# Designing a minibinder against liver fatty acid-binding protein

Target, liver fatty acid-binding protein from Sauria: MSFNGKFELQSHENFEPFMKALGLSEELIEKGKDIKSISDIVQNGKKFKVTVTTGSKVLTNEFTIGEEAMLESPTGEKVKAVVQMEGDNKLVTNLNKIKSITEINGDIVTNIMTLGDISYTRISKRIR

Starting design, a helical minibinder of 90 residues: SEEEYEKAYESLFRFAFALFFIMQAIDYDDDDEELIRELRRIKSRLKRFRRELEKEDPSNKEIQIIKAEVEYLLSIVDELLEEVREKINQ

Modelled complex:
Amino acid sequence: MSFNGKFELQSHENFEPFMKALGLSEELIEKGKDIKSISDIVQNGKKFKVTVTTGSKVLTNEFTIGEEAMLESPTGEKVKAVVQMEGDNKLVTNLNKIKSITEINGDIVTNIMTLGDISYTRISKRIR
Amino acid sequence: SEEEYEKAYESLFRFAFALFFIMQAIDYDDDDEELIRELRRIKSRLKRFRRELEKEDPSNKEIQIIKAEVEYLLSIVDELLEEVREKINQ
Repeated sequence: MSFNGKFELQSHENFEPFMKALGLSEELIEKGKDIKSISDIVQNGKKFKVTVTTGSKVLTNEFTIGEEAMLESPTGEKVKAVVQMEGDNKLVTNLNKIKSITEINGDIVTNIMTLGDISYTRISKRIR
Repeated sequence: SEEEYEKAYESLFRFAFALFFIMQAIDYDDDDEELIRELRRIKSRLKRFRRELEKEDPSNKEIQIIKAEVEYLLSIVDELLEEVREKINQ
């Protein structure tokens, strides 16, 4: 199974309840449902380069399965992590206390981020 | 206690995610005043959280880590506020 491709964010789950708990305005929360991002994944064996672009913001991370890497969080914090692969289609890692699972099934990539009782899911579709 | 630290880490995650979301919204949302208001609310909440952490034992390693994360997130809020203000001036 290859993660290679470009994927566009199509939908997300648990977004609204999570953001309401932070007290963000209903207007901003509603606008956020329409934000698009593009994930460009380059996989060569166990080596990955993942670039996520949202508007003018670009986040790039490189890692090798099973090896410690310094990953940049969405807020720019550098975090030591080891990304493991389960089967041939699931990337699993812990970014400090946050568990991240990324699974590919055909043209669909799903990423679930979990901390305790809170989670957030992003669902993306291959566009290239 | 472990329970208290877990709640603190949950708060940090919620703050980080809110800021990540606003980072994405800056190029998408035409209402810059709304973005500034939201950032100021987050900054106020982070400052309140920092004040509560100052009441804890300064030699506690978990508290030191949490304080460092709060300071980092406050710096991100200030960067985003500057970015939105520059956008208005464009």

The site spanned the target's helical stretch from F15 to G32 and nearby strands and loops around T54, P74, K97 and L115. Every structure and binding change described here came from a model's predictions, and none was measured. Each step changed the current lead, the best design so far, and was compared with it.

## Step 1. Positions 6, 18 and 23

The binder received E to K at position 6, A to F at 18 and M to V at 23. Computed binding fell sharply, and no reliable pose emerged. A18 had sat just off target M19, L22 and L24, while M23 had rested on target T75. Crowding by the new ring or loss of methionine's reach may have contributed.

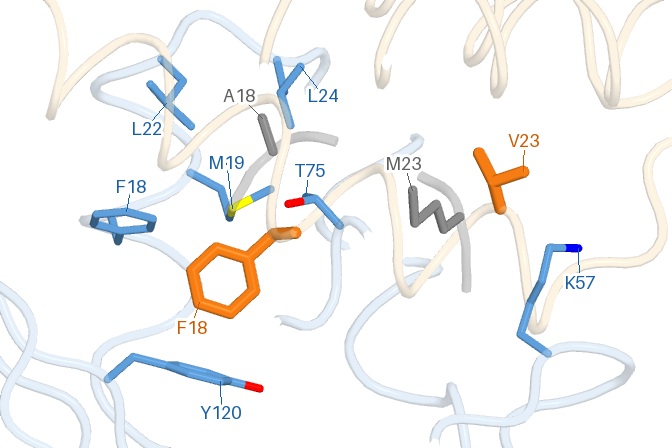
A to F at 18 and M to V at 23, overlaid on the earlier pose near target L22, L24 and T75, with old side chains gray, new ones orange and target residues blue. These views use one predicted model apiece and draw its polar contacts as dashes; the text goes by what most predictions agree on, which may be fewer bonds.

## Step 2. Positions 14, 25 and 69

R to Q at position 14, A to G at 25 and E to F at 69 gave a design far inferior by the score. The model could not place it confidently. R14 had lain against target F18, L22 and I118. Glutamine is shorter and glycine tends to destabilize helices, but the effects could not be separated.

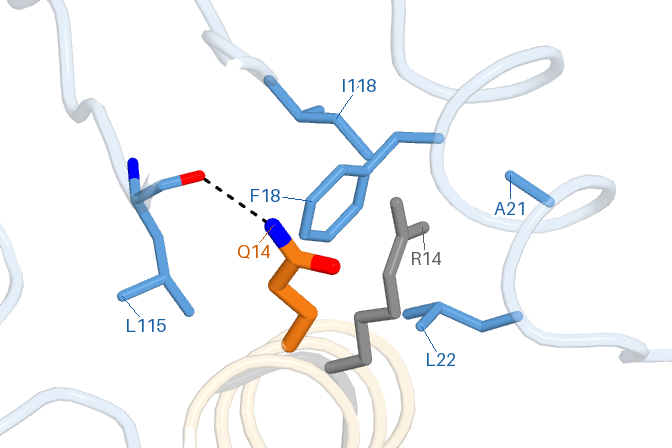
R to Q at 14, with target F18, L22 and I118.

## Step 3. Positions 19, 20 and 72

With L to Q at position 19, F to W at 20 and Y to H at 72, computed binding went far down. No dependable complex was predicted. Previously, F20 had touched target P74, and Y72 had hydrogen-bonded to the target backbone from T75 to E77. Both ring replacements could have disturbed the fit there.

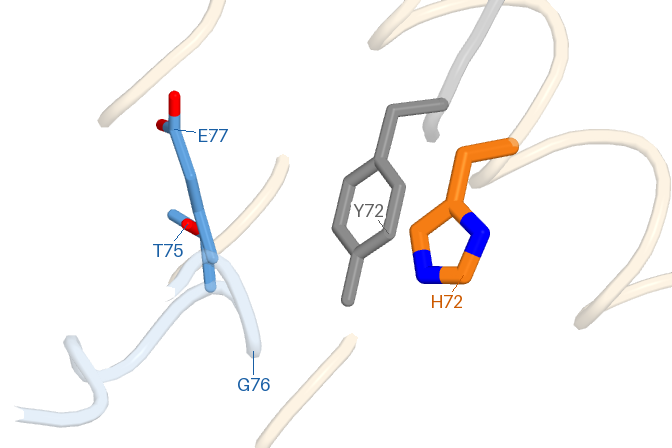
Y to H at 72, beside target T75, G76 and E77.

## Step 4. Position 34

A single change, E to L at position 34, raised computed binding and became the current lead. In the binder's second helix, E34 had made a hydrogen bond to target S25 and a salt bridge to K31, but sat near the like-charged E27. Leucine instead packed against target E27, L28 and K31. Removing the repulsion and adding nonpolar surface apparently outweighed the lost polar bonds.

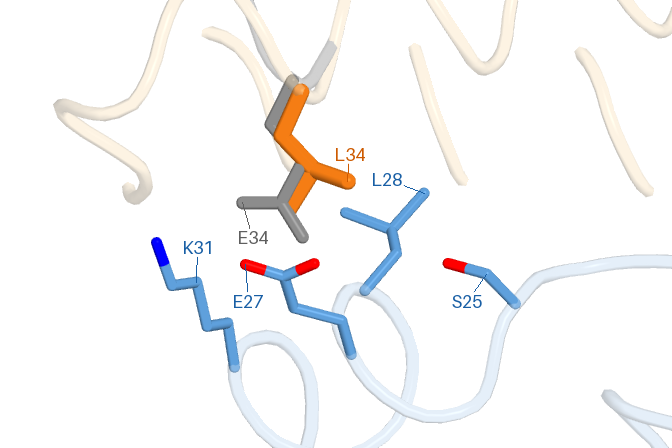
E to L at 34, among target S25, E27, L28 and K31.

## Step 5. Positions 17 and 31

F to V at position 17 and D to R at 31 proved inferior by the score. F17 had reached target F18, L22, I98 and M113, whereas valine only grazed F18. In the binder's loop, arginine replaced a salt bridge to target K31 with a pairing of like charges. Either loss could explain the decline.

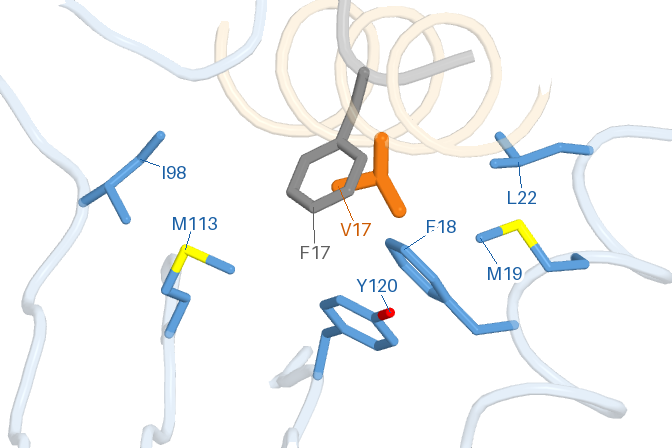
F to V at 17, with target F18, L22, I98 and M113.

## Step 6. Position 38

Computed binding went down with E to L at position 38. The glutamate had hydrogen-bonded to both the side chain and backbone of target S25. Leucine lay against target L24 and L28 but could make neither bond, suggesting that nonpolar contact was a poor substitute here.

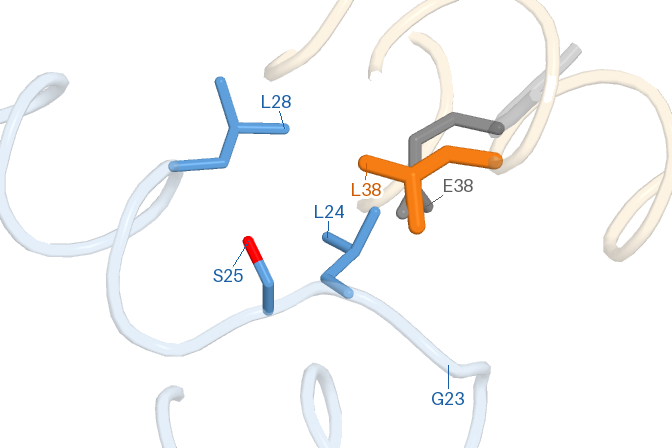
E to L at 38, near target L24, S25 and L28.

## Step 7. Positions 14, 20 and 83

This step combined R to N at position 14, F to Y at 20 and E to D at 83. It was much inferior by the score, and its pose was uncertain. R14 had bonded to the backbone of target A21, F20 had met P74, and E83 had paired with K57. The shorter side chains at 14 and 83 may have fallen short of their partners.

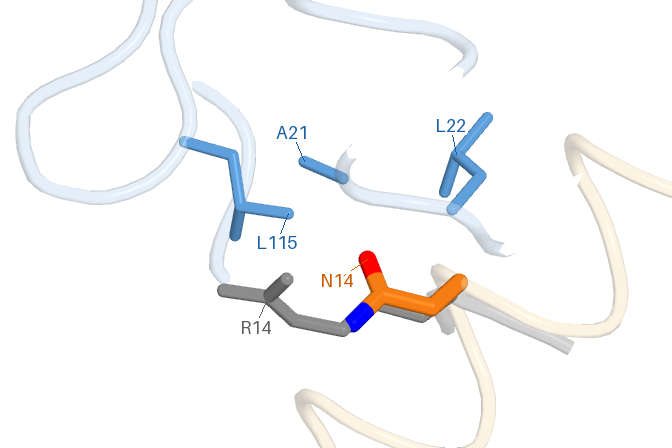
R to N at 14, with target A21, L22 and L115.

## Step 8. Positions 17, 21 and 37

After F to L at position 17, F to Y at 21 and R to H at 37, computed binding dropped. L17 kept most of the earlier packing but lost target M113. Y21 bonded to the backbone of target L28 while losing G32 and I35, perhaps because its hydroxyl suited this nonpolar patch poorly. H37 also gave up a salt bridge to target E27.

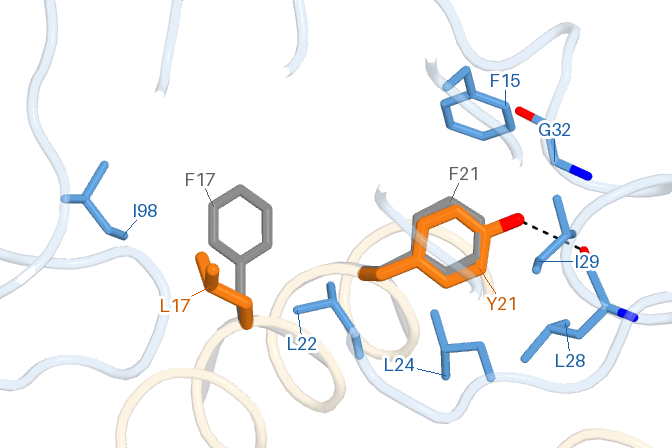
F to Y at 21 and F to L at 17, with target F15, L22, L28, G32 and I98.

## Step 9. Positions 21, 34 and 69

F to A at position 21, L to M at 34 and E to I at 69 sent computed binding steeply down. The prediction offered no trustworthy pose. F21 had nestled among target F15, M19, L24, L28, G32 and I35, a space alanine could hardly fill. That was a plausible cause, though it was not tested alone.

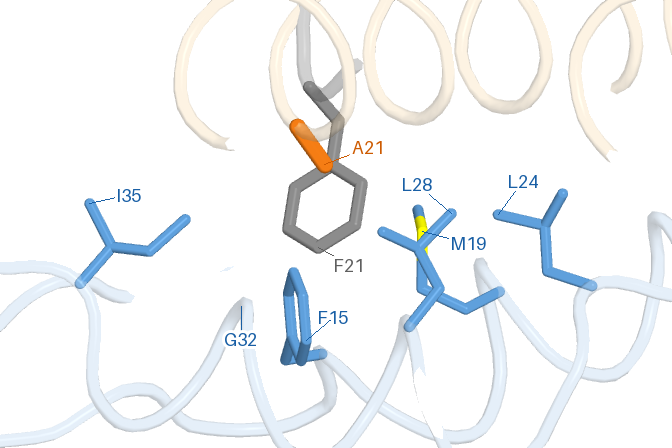
F to A at 21, among target F15, M19, L24, L28, G32 and I35.

## Step 10. Positions 18, 20 and 25

The changes were A to Y at position 18, F to W at 20 and A to I at 25. By the score, the result was inferior. Y18 added contact with target L22, W20 stayed on P74, and I25 reached L28 and K31. However, binder F17, I22 and Q24 each lost some packing, so the added bulk may have displaced its neighbors.

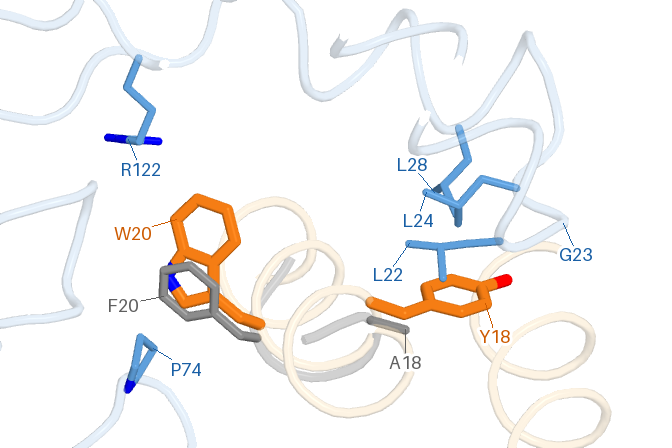
A to Y at 18 and F to W at 20, with target L22, L24 and P74.

## Step 11. Positions 14 and 17

R to K at position 14 with F to I at 17 was superior by the score, and both changes were kept. Lysine left target A21 and L22 for F18 and I118. Isoleucine met target M19 and Y120 in place of the phenylalanine's partners. Binder Y9, E10 and F13 gained contacts with target L115, I118 and M113, respectively, while contacts with L24 were lost. The first helix seemed to have settled differently.

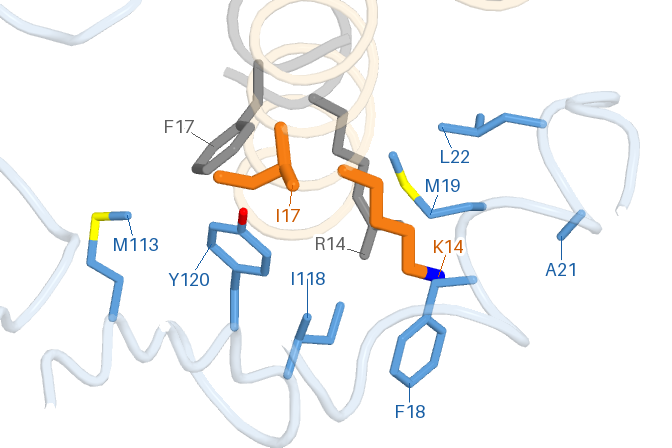
F to I at 17 and R to K at 14, with target F18, M19, I118 and Y120.

## Step 12. Positions 13, 25 and 72

With F to S at position 13, A to M at 25 and Y to F at 72, computed binding went up, and the variant became the current lead. A25 had scarcely reached the target, but methionine lay across its L28, K31, G32 and I35. That packing may have offset losses elsewhere. S13 kept only target L115 of its former partners, and F72 touched target T75 and E77 without tyrosine's hydrogen bonds.

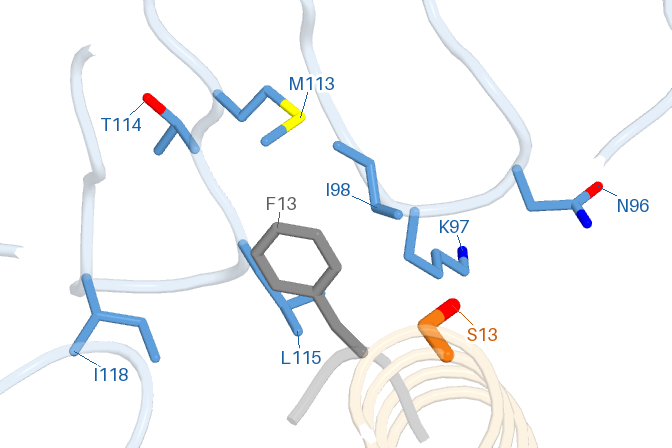
F to S at 13, with target I98, M113, L115 and I118.

## Step 13. Positions 28, 38 and 39

Y to E at position 28, E to N at 38 and L to G at 39 lowered computed binding. E28 lost the tyrosine's packing on target T54 and its backbone bonds to K36 and G55. N38 kept the bonds to target S25. Position 39 had no lasting target contact, but glycine there may have loosened the binder's second helix.

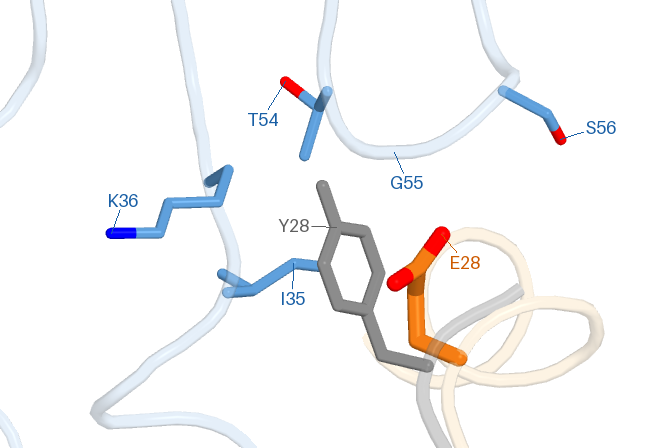
Y to E at 28, near target I35, K36, T54 and G55.

## Step 14. Position 69

E to R at position 69 left computed binding about level and was not kept. In the binder's third helix, it turned a like-charge pairing with target E77 into a salt bridge. The better charge match brought no clear predicted benefit, which the contacts did not explain.

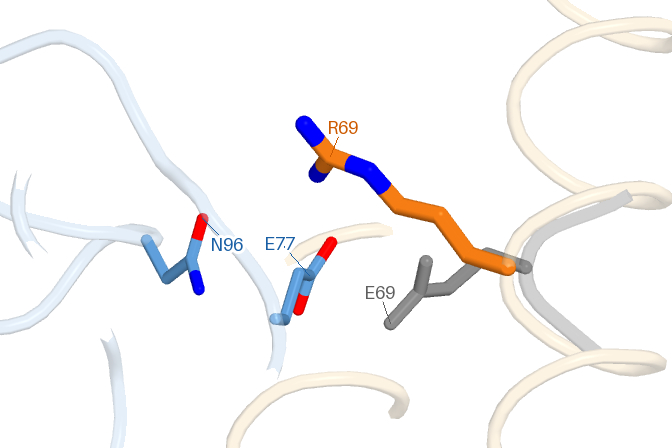
E to R at 69, with target E77 and N96.

## Step 15. Positions 25 and 38

The pairing of M to L at position 25 and E to D at 38 was far inferior by the score. Leucine retained target L28 and I35 but lost K31 and G32, and binder D31 lost its salt bridge to target K31. D38 preserved the glutamate's contacts. This pointed toward position 25, without isolating it.

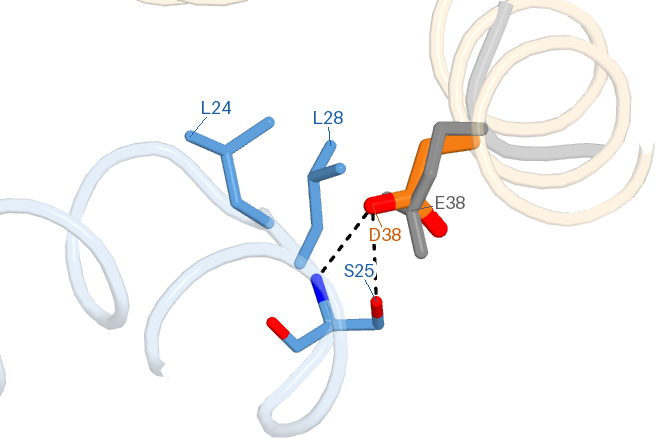
E to D at 38, beside target L24, S25 and L28.

## Step 16. Positions 5, 17 and 20

Computed binding rose with Y to K at position 5, I to L at 17 and F to Q at 20, and all were carried forward. Neither residue at 5 made steady target contact. L17 touched target F18, L22 and I98, as isoleucine had by then. Q20 kept target P74 and T75 but lost S73. These contacts did not account for the gain.

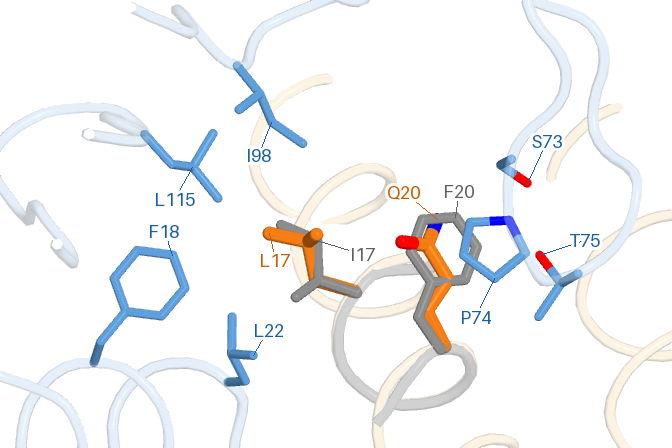
I to L at 17 and F to Q at 20, with target F18, L22, P74, T75 and I98.

## Step 17. Position 6

E to D at position 6 was roughly equal by the score, so the current lead stayed. Both acids formed a salt bridge with target K97, whose flexible side chain could presumably accommodate either length.

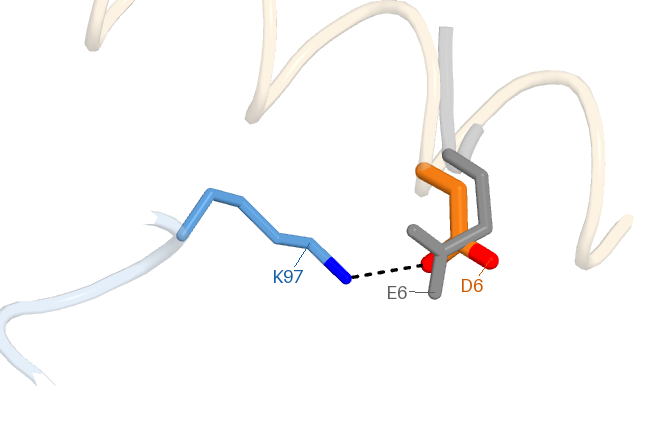
E to D at 6, beside target K97.

## Step 18. Positions 10, 28 and 38

E to I at position 10, Y to E at 28 and E to N at 38 left computed binding essentially unchanged and were not adopted. I10 added target K97 to its contact with L115. E28 again lost target T54, though it bonded to the backbone of S56, and N38 held on to S25. The contrast with step 13 could reflect I10, the retained L39 or the different lead.

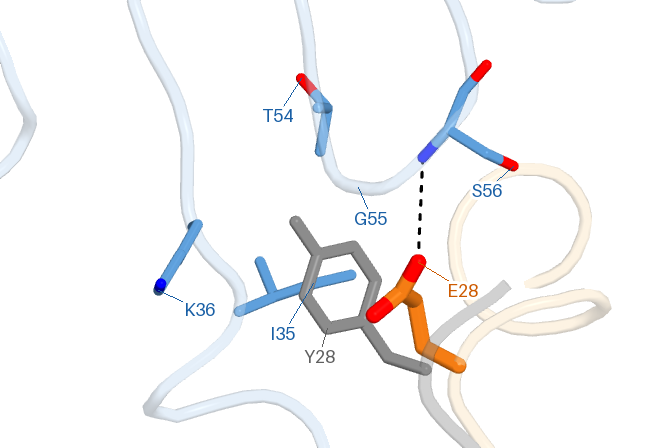
Y to E at 28, with target I35, T54, G55 and S56.

## Step 19. Positions 16, 19 and 38

A to I at position 16, L to A at 19 and E to Y at 38 brought computed binding down a long way. I16 reached target E77, position 19 remained barely in touch with T75, and Y38 kept the bonds to S25. Binder A18 and I22 lost target L24, and binder D27 lost its salt bridge to K57. The helices may have shifted, although the size of the drop remained unexplained.

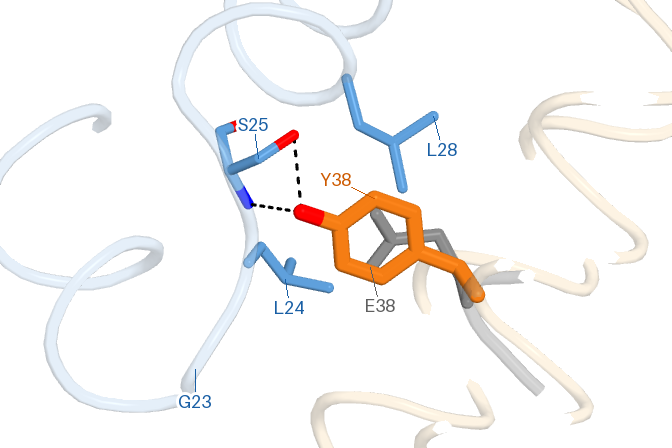
E to Y at 38, near target L24, S25 and L28.

## The resulting design

The best design came from step 16. It was far superior to the start by the score, with a confidently predicted interface. Its changed residues were K5, S13, K14, L17, Q20, M25, L34 and F72.

Final sequence: SEEEKEKAYESLSKFALALQFIMQMIDYDDDDELLIRELRRIKSRLKRFRRELEKEDPSNKEIQIIKAEVEFLLSIVDELLEEVREKINQ

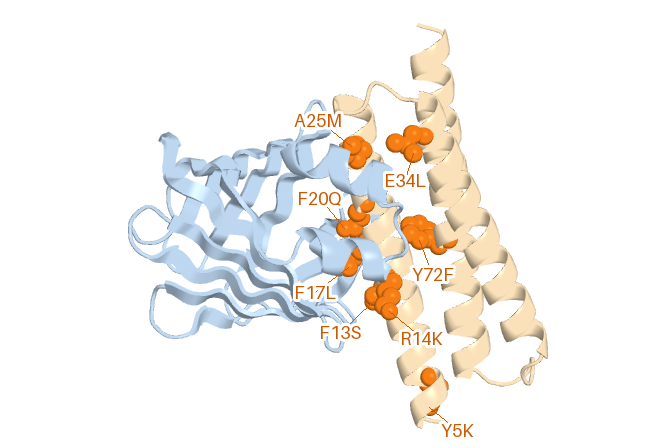
The whole final complex, with the target pale blue, the binder pale orange and side chains that differ from the start as orange spheres.

## What this target wants from a binder

The predictions favored a nonpolar center on the binder's first helix: F21 among target F15, M19, L28 and I35, M25 reaching target K31 and G32, and leucine or isoleucine at 17 near target F18 and L22. The favored design also had a small residue at 18, lysine at 14 and glutamine at 20, and needed no ring at 13. Most of these preferences rested on combined changes.

Single changes gave clearer predictions in the second helix. Leucine beat glutamate at 34, beside target E27 and L28, while the reverse held at 38, facing target S25. Hydrogen bonds there were not sufficient, since aspartate and tyrosine kept them in much poorer designs.

Around the edge, the favored design placed acids at 6, 27, 29, 31 and 83 against target K97, K57 and K31, with binder R37 against target E27 and binder Y28 against target I35 and T54. An added salt bridge at 69 offered no clear predicted gain.

The predictions argued against leucine at 38 and, more tentatively, against rings at 18, larger rings at 20, replacing F21 or M25, valine at 17, arginine at 31 and glycine within the helices.